# Side-chain changes in a nanobody against a DUF1934 protein

The target is a DUF1934 domain-containing protein from a Tissierellia bacterium, with the sequence: MKSKVLIHMETVFDKNGEFEDRMVFFTEGEMEKCAGAYCYHYDESALYPSSEELVGMLEIGDGYVTRSVSGMESYVMHFREHHRDRVVLDSDYGPLKLTLLTEKIDSNLVEGLGKVKLTYQVIFAQTNKMMNEITITIEGQKQ

The starting nanobody, numbered sequentially along its chain, is: EVQLVESGGGLVQAGGSLRLSCVASGITIRISFMAWYRQPPGNERDWVATIYGDDPDYADSVKGRFTVSRDNAKNTLYLQMNSLEPEDTATYYCWDYNRRIWGQGTLVTVSS

This is the structural model for those sequences.
Amino acid sequence: MKSKVLIHMETVFDKNGEFEDRMVFFTEGEMEKCAGAYCYHYDESALYPSSEELVGMLEIGDGYVTRSVSGMESYVMHFREHHRDRVVLDSDYGPLKLTLLTEKIDSNLVEGLGKVKLTYQVIFAQTNKMMNEITITIEGQKQ
Amino acid sequence: EVQLVESGGGLVQAGGSLRLSCVASGITIRISFMAWYRQPPGNERDWVATIYGDDPDYADSVKGRFTVSRDNAKNTLYLQMNSLEPEDTATYYCWDYNRRIWGQGTLVTVSS
Repeated sequence: MKSKVLIHMETVFDKNGEFEDRMVFFTEGEMEKCAGAYCYHYDESALYPSSEELVGMLEIGDGYVTRSVSGMESYVMHFREHHRDRVVLDSDYGPLKLTLLTEKIDSNLVEGLGKVKLTYQVIFAQTNKMMNEITITIEGQKQ
Repeated sequence: EVQLVESGGGLVQAGGSLRLSCVASGITIRISFMAWYRQPPGNERDWVATIYGDDPDYADSVKGRFTVSRDNAKNTLYLQMNSLEPEDTATYYCWDYNRRIWGQGTLVTVSS
């Protein structure tokens, strides 16, 4: 069974750093319960000037968040506290390899609705120390 | 609005050097995965270099000859190209992985 939801994502880049900046997007999506978690689908490409289709997926379960993008490029990001995840962005324009180090996950979901906050580092070539934070807010849509 | 505008292309003799610029607006280049790609005449776009924060990575074909850098105050990405060879002839593009946006490109022609 799928439910319609509104998904709001705010990413704070370089949190508390010299070049702190934000990206905010808001989209419609679908939610369903999957094996002990909640799964969400949305149109990732609607947030970019590109016309190519990119499907966004979130899976949020106990102690973890998985974010996936598929289409012209594809990747999977696994977030779990104190976990290092090696990510390869595979696209027609060549691979981009990075490591995610999840610092904290704060999840306040009820029946798949509410807020999840992820705090993590993005590591490229081992010297970057930028800390990012994503706040994901999921609301049910009224009929 | 997000824009990337490349400049600095032109005609150069083999063994010469050029410095390309990519001026960004509507984004902060320090927090983005920024890249240079090139498209040789009649060919597909090829990756040249990527930079995130202060950490660059390069295609094997340009290592030791090309240097990517940025000036955060000017919100500008650079590509310093040294020891140019005729096979470096291409239109060079700036790419922002975070926003998935291309610049318009700047043509580099390396003559023998």

The target site combines hydrophobic strand residues (Phe13, Met23, Leu96, Val122, Phe124, Met130) with aromatic loop residues (Phe19, Tyr48, Tyr93) and the acidic Asp21 and Glu73. All structures and binding effects described here come from computation rather than experiment. Each design is compared with the parent sequence, the best one up to that point. Changed residues always belong to the nanobody.

## The CDR loops around target Met23 and Met130

The first design changes aspartate 57 to proline and arginine 99 to lysine, and is predicted to bind much more weakly. In the parent, CDR2's Asp57 rests against target Phe124 and CDR3's Arg99 against target Met23. No reliable complex emerges, so the cause could lie with either change.

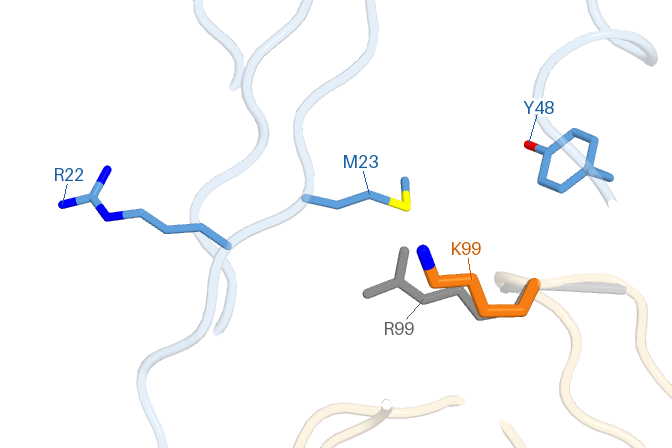
Arginine 99 to lysine, overlaid on the parent's pose near target Arg22, Met23 and Tyr48, with the old side chain gray, the new one orange and target residues blue. These views use one predicted model apiece and draw its polar contacts as dashes; the text goes by what most predictions agree on, which may be fewer bonds.

With arginine 30 to serine and arginine 99 to leucine, weaker binding is predicted. The binding mode becomes uncertain. Serine may be too short to replace Arg30 of CDR1 against target Phe19 and Met130, while leucine removes the charge beside target Met23.

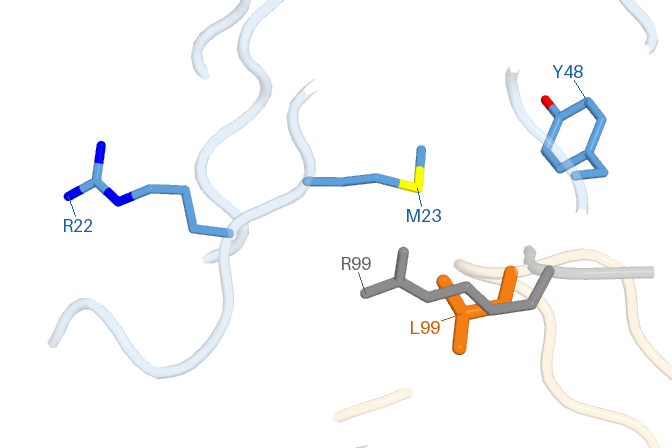
Arginine 99 to leucine, near target Arg22, Met23 and Tyr48.

Changing arginine 30 to tyrosine and tyrosine 97 to glutamate gives a design predicted to bind more tightly. Tyr30 keeps the contacts with target Phe19 and Met130, which plausibly suit an aromatic ring. In CDR3, Glu97 retains target Leu96 and adds Leu89, but lies near the like charge of target Glu73. Neither change can be credited alone, and both enter the parent sequence.

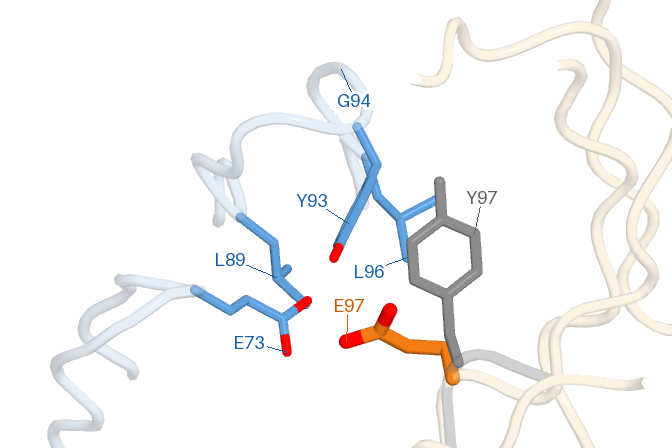
Tyrosine 97 to glutamate, near target Glu73, Leu89, Tyr93 and Leu96.

Tyrosine 30 to methionine, paired with arginine 99 to methionine, is predicted to weaken binding greatly. Methionine could in principle pack against target Phe19, Met130 or Met23 as the old residues do, but no dependable pose is found. Hydrophobicity alone seems insufficient at one or both positions.

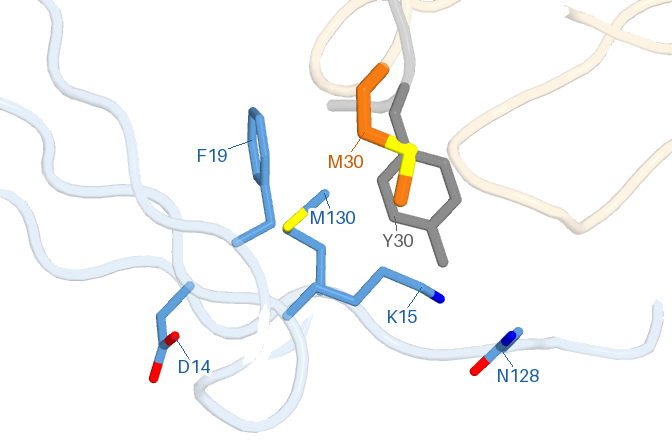
Tyrosine 30 to methionine, near target Asp14, Phe19 and Met130.

A design carrying glycine 53 to lysine and arginine 99 to alanine is predicted to bind far more weakly. Gly53 in CDR2 only grazes target Asn128 and Met130, and alanine gives up most of the side chain lying against target Met23. The complex is unresolved, as with each earlier replacement of Arg99.

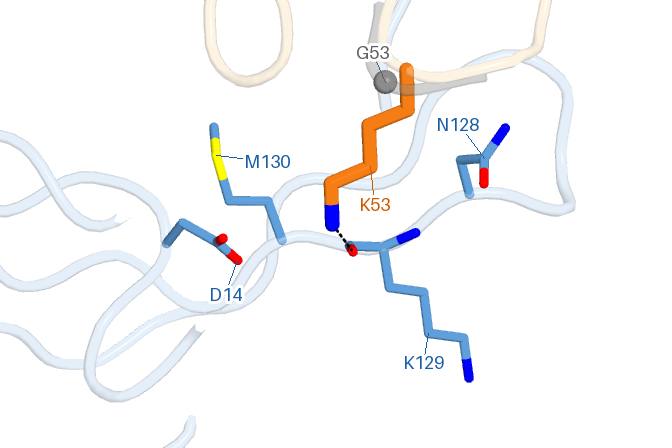
Glycine 53 to lysine, near target Asn128, Lys129 and Met130.

## CDR2 and CDR3 at target Asn128 and Tyr48

For aspartate 55 to glycine with arginine 100 to lysine, the prediction is tighter binding. Asp55 hydrogen-bonds to target Thr127 and the Asn128 backbone, whereas glycine merely brushes that region. Lys100 keeps arginine's packing against target Tyr48 and Leu54 and its salt bridge to Glu73, but loses the Glu44 salt bridge and the hydrogen bonds to Tyr48 and Tyr75. These losses do not explain the gain, though glycine may relax the CDR2 turn. Both changes are carried forward.

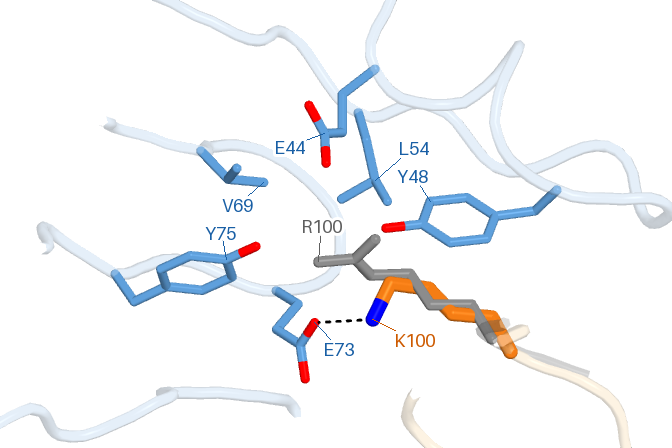
Arginine 100 to lysine, near target Glu44, Tyr48, Leu54, Glu73 and Tyr75.

Tyrosine 52 to phenylalanine together with glycine 53 to aspartate is predicted to bind much more weakly. The parent's Tyr52 sits against target Val122, Phe124 and Met130, with a backbone hydrogen bond to Asn128. Phenylalanine removes only a hydroxyl, so the added charge and bulk at 53 seem the likelier reason that no clear pose forms.

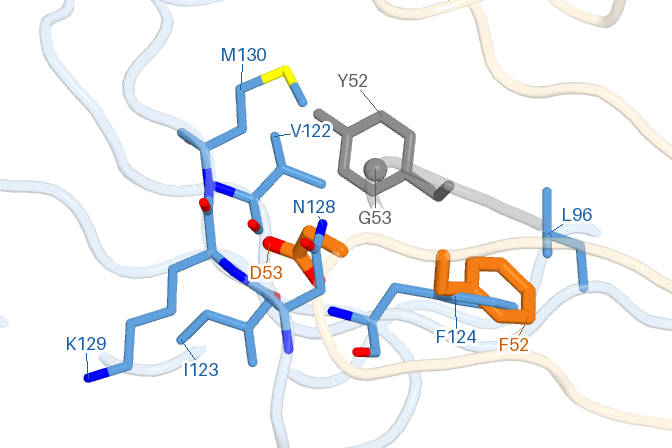
Tyrosine 52 to phenylalanine and glycine 53 to aspartate, overlaid on the parent's pose near target Val122, Phe124, Asn128 and Met130.

Combining glycine 53 with a change to tyrosine and lysine 100 with a change to asparagine also weakens predicted binding sharply. The design cannot be placed reliably. Asparagine cannot form lysine's salt bridge with target Glu73, and a ring at 53 may crowd target Asn128 and Met130.

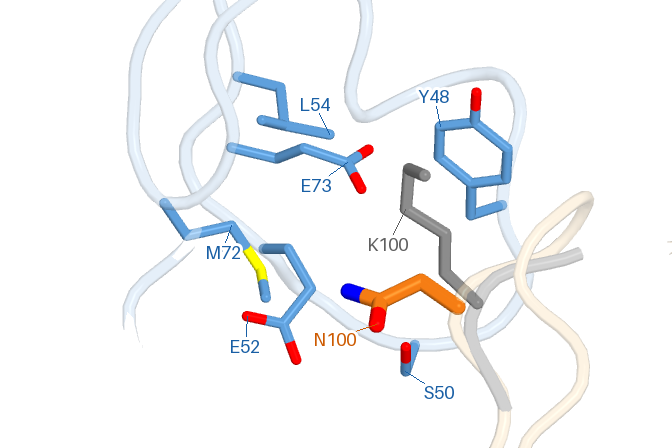
Lysine 100 to asparagine, overlaid on the parent's pose near target Tyr48, Leu54 and Glu73.

The design with tyrosine 52 to phenylalanine and isoleucine 101 to leucine is predicted to bind more weakly. Phe52 preserves tyrosine's contacts, so it is compatible with the pose. Ile101 in CDR3 packs against target Pro49, which the differently branched leucine hardly reaches, and this may account for the decline.

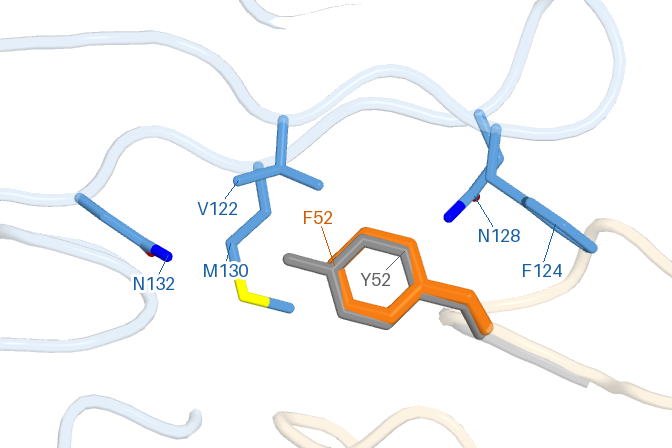
Tyrosine 52 to phenylalanine, near target Val122, Phe124, Asn128 and Met130.

Weaker binding is predicted when glycine 55 goes to glutamate and isoleucine 101 to threonine. Glu55 gains contact with target Ala125 and Asn128, but the smaller, polar Thr101 only skims target Pro49 and Ser50. A looser fit at Pro49 again accompanies the decline.

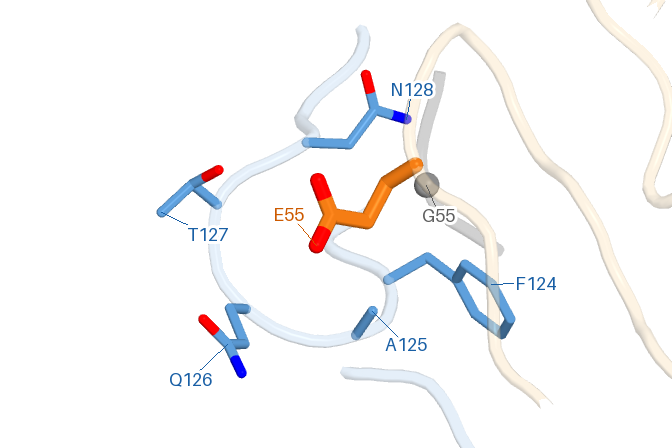
Glycine 55 to glutamate, near target Phe124, Ala125 and Asn128.

Reverting tyrosine 30 to arginine and lysine 100 to arginine yields a design predicted to bind more weakly. Arg100 regains hydrogen bonds to target Tyr48 and Tyr75, while Arg30 keeps target Phe19 but loses Met130. This supports keeping Tyr30 and Lys100, without separating their effects.

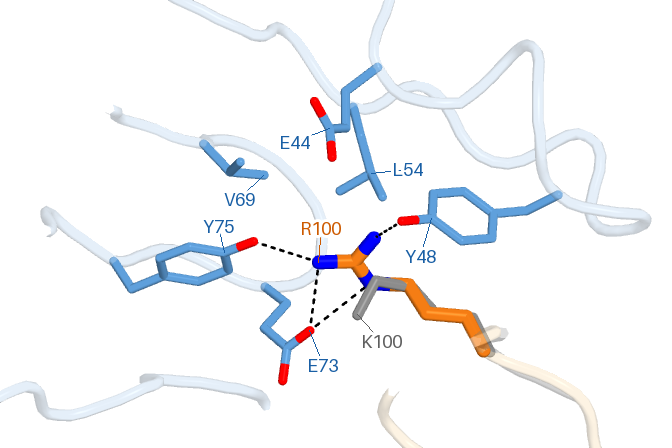
Lysine 100 to arginine, near target Tyr48, Glu73 and Tyr75.

Tyrosine 52 to phenylalanine with asparagine 98 to glycine is predicted to bind far more weakly. The parent's Asn98 makes only marginal contact with target Phe13, Met23 and Tyr48, yet the pose is lost. Since Phe52 can support a complex, glycine may be making CDR3 too flexible.

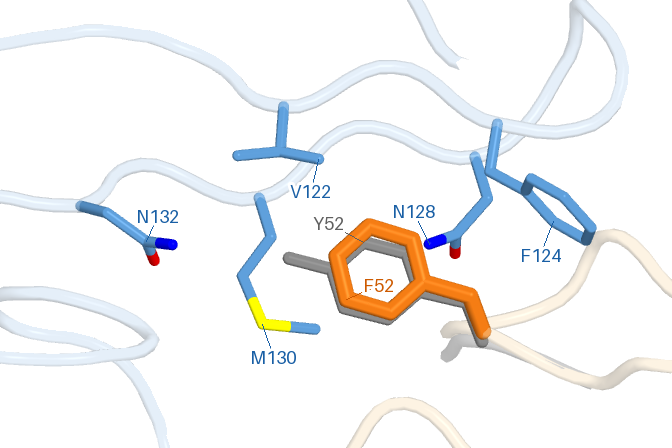
Tyrosine 52 to phenylalanine, overlaid on the parent's pose near target Val122, Phe124 and Met130.

## The CDR loops around target Phe124 and Phe13

Glycine 55 to proline plus arginine 99 to lysine brings a large drop in predicted binding, with no credible pose. Proline may constrain the turn beside target Ala125. Lysine preserves the charge near target Met23 but not arginine's reach or flat guanidinium group, which may matter there.

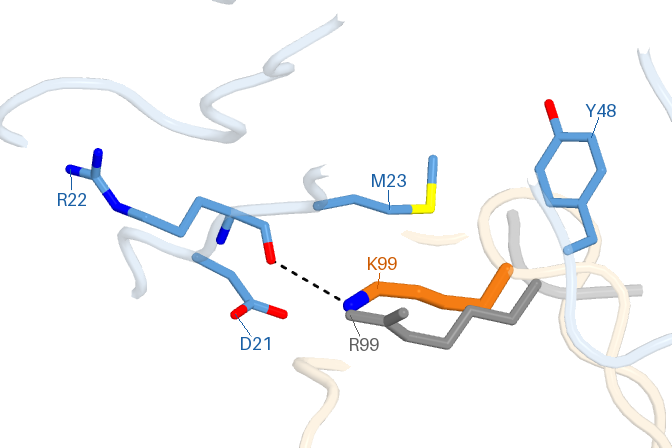
Arginine 99 to lysine, near target Asp21, Arg22 and Met23.

A design changing aspartate 54 to glutamate and aspartate 57 to phenylalanine is predicted to bind much more weakly. In the parent, Asp54 has a backbone hydrogen bond with target Asn128, and Asp57 touches target Phe124. Larger residues may distort CDR2, but the uncertain complex leaves this open.

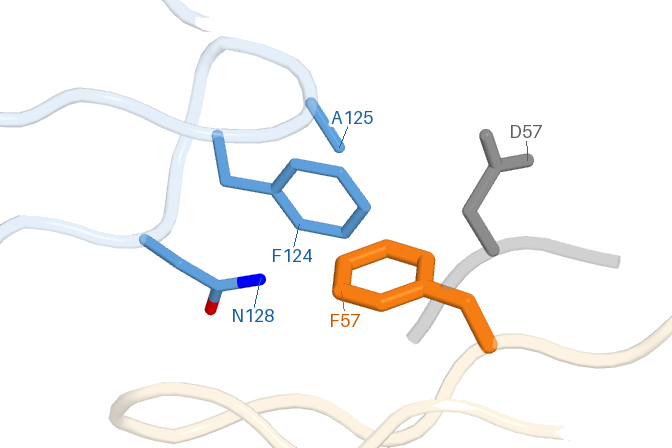
Aspartate 57 to phenylalanine, near target Phe124, Ala125 and Asn128.

With isoleucine 31 to glycine and glycine 55 to asparagine, predicted binding is essentially unchanged. Ile31 in CDR1 contacts target Phe13, Phe19, Asp21 and Met130, and glycine surrenders nearly all of this. Asn55 hydrogen-bonds to the backbone of target Phe124 and Gln126, while nanobody residues 52 and 54 lose their bonds to Asn128. Gains and losses may cancel, and the parent sequence stays.

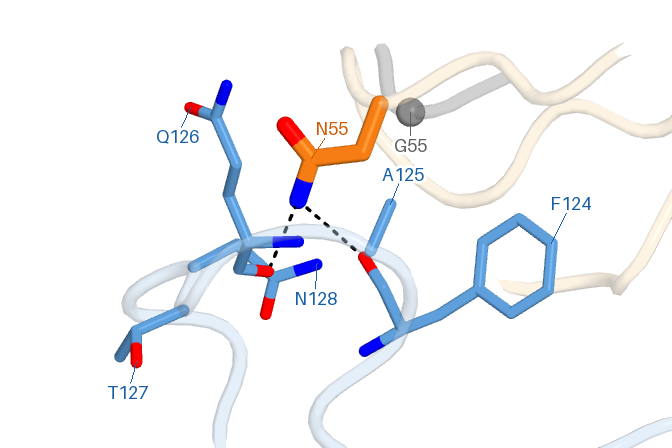
Glycine 55 to asparagine, near target Phe124, Gln126 and Asn128.

Isoleucine 31 to alanine with tyrosine 52 to leucine is predicted to bind more tightly. Ala31 retains only target Phe13, while Leu52 keeps tyrosine's hydrophobic contacts and backbone bond to target Asn128. Nanobody Tyr30 now reaches target Asp14, Thr28 bonds to Asp21 through backbone instead, and Arg99 gains a salt bridge with Asp21. The smaller residues may let the loops settle closer, though their contributions cannot be separated. Both are kept.

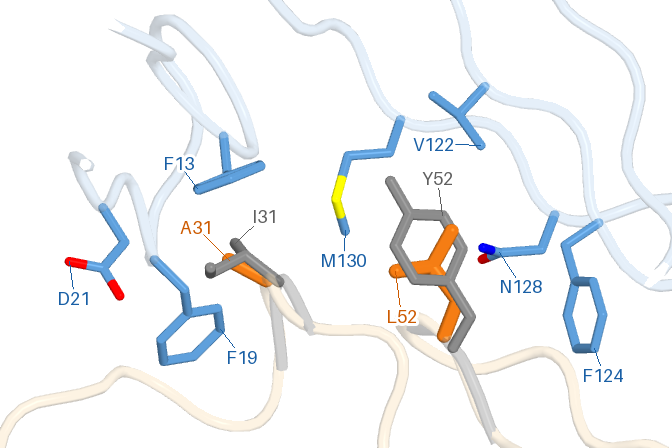
Tyrosine 52 to leucine and isoleucine 31 to alanine, near target Phe13, Phe19, Val122, Phe124 and Met130.

## The whole interface

This last design is the best overall, with a confidently modelled interface and much tighter predicted binding than the start. It carries Tyr30, Ala31, Leu52, Gly55, Glu97 and Lys100: EVQLVESGGGLVQAGGSLRLSCVASGITIYASFMAWYRQPPGNERDWVATILGDGPDYADSVKGRFTVSRDNAKNTLYLQMNSLEPEDTATYYCWDENRKIWGQGTLVTVSS

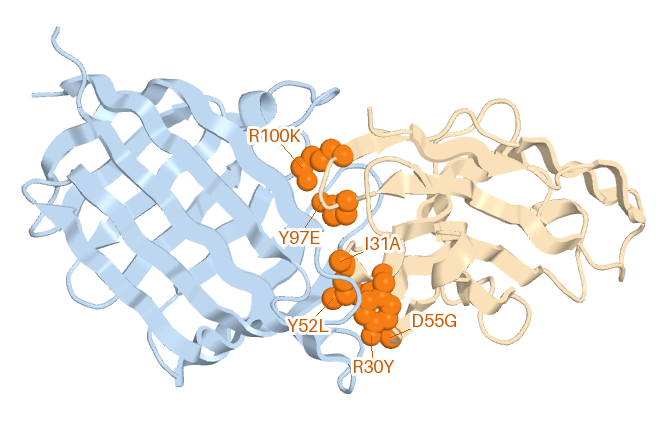
The final complex, with the target pale blue, the nanobody pale orange and side chains that differ from the start as orange spheres.

The predictions favor hydrophobic coverage of the target's strands. Nanobody Phe33 and Leu52 cover target Val122 and Phe124, Tyr30 spans Phe19 and Met130, and a small residue at 31 suffices against Phe13. Nanobody Tyr37, Arg45 and Trp102 meet target Tyr93, although these framework positions, like Phe33, are untested.

In CDR3, the predictions favor arginine at 99 beside target Asp21, lysine at 100 beside Glu73 and isoleucine at 101 against Pro49. Glu97 is tolerated despite the nearby negative charge. In CDR2, they favor glycines at 53 and 55 and intact backbone bonding to target Asn128.

The changes to avoid are replacements of Arg99, Gly53 or Asp57, glycine at 98, proline at 55 and loss of the charge at 100. Each accompanies a lost pose, although always alongside another change. Extra hydrogen bonds or bulk do not in themselves improve predicted binding at this site.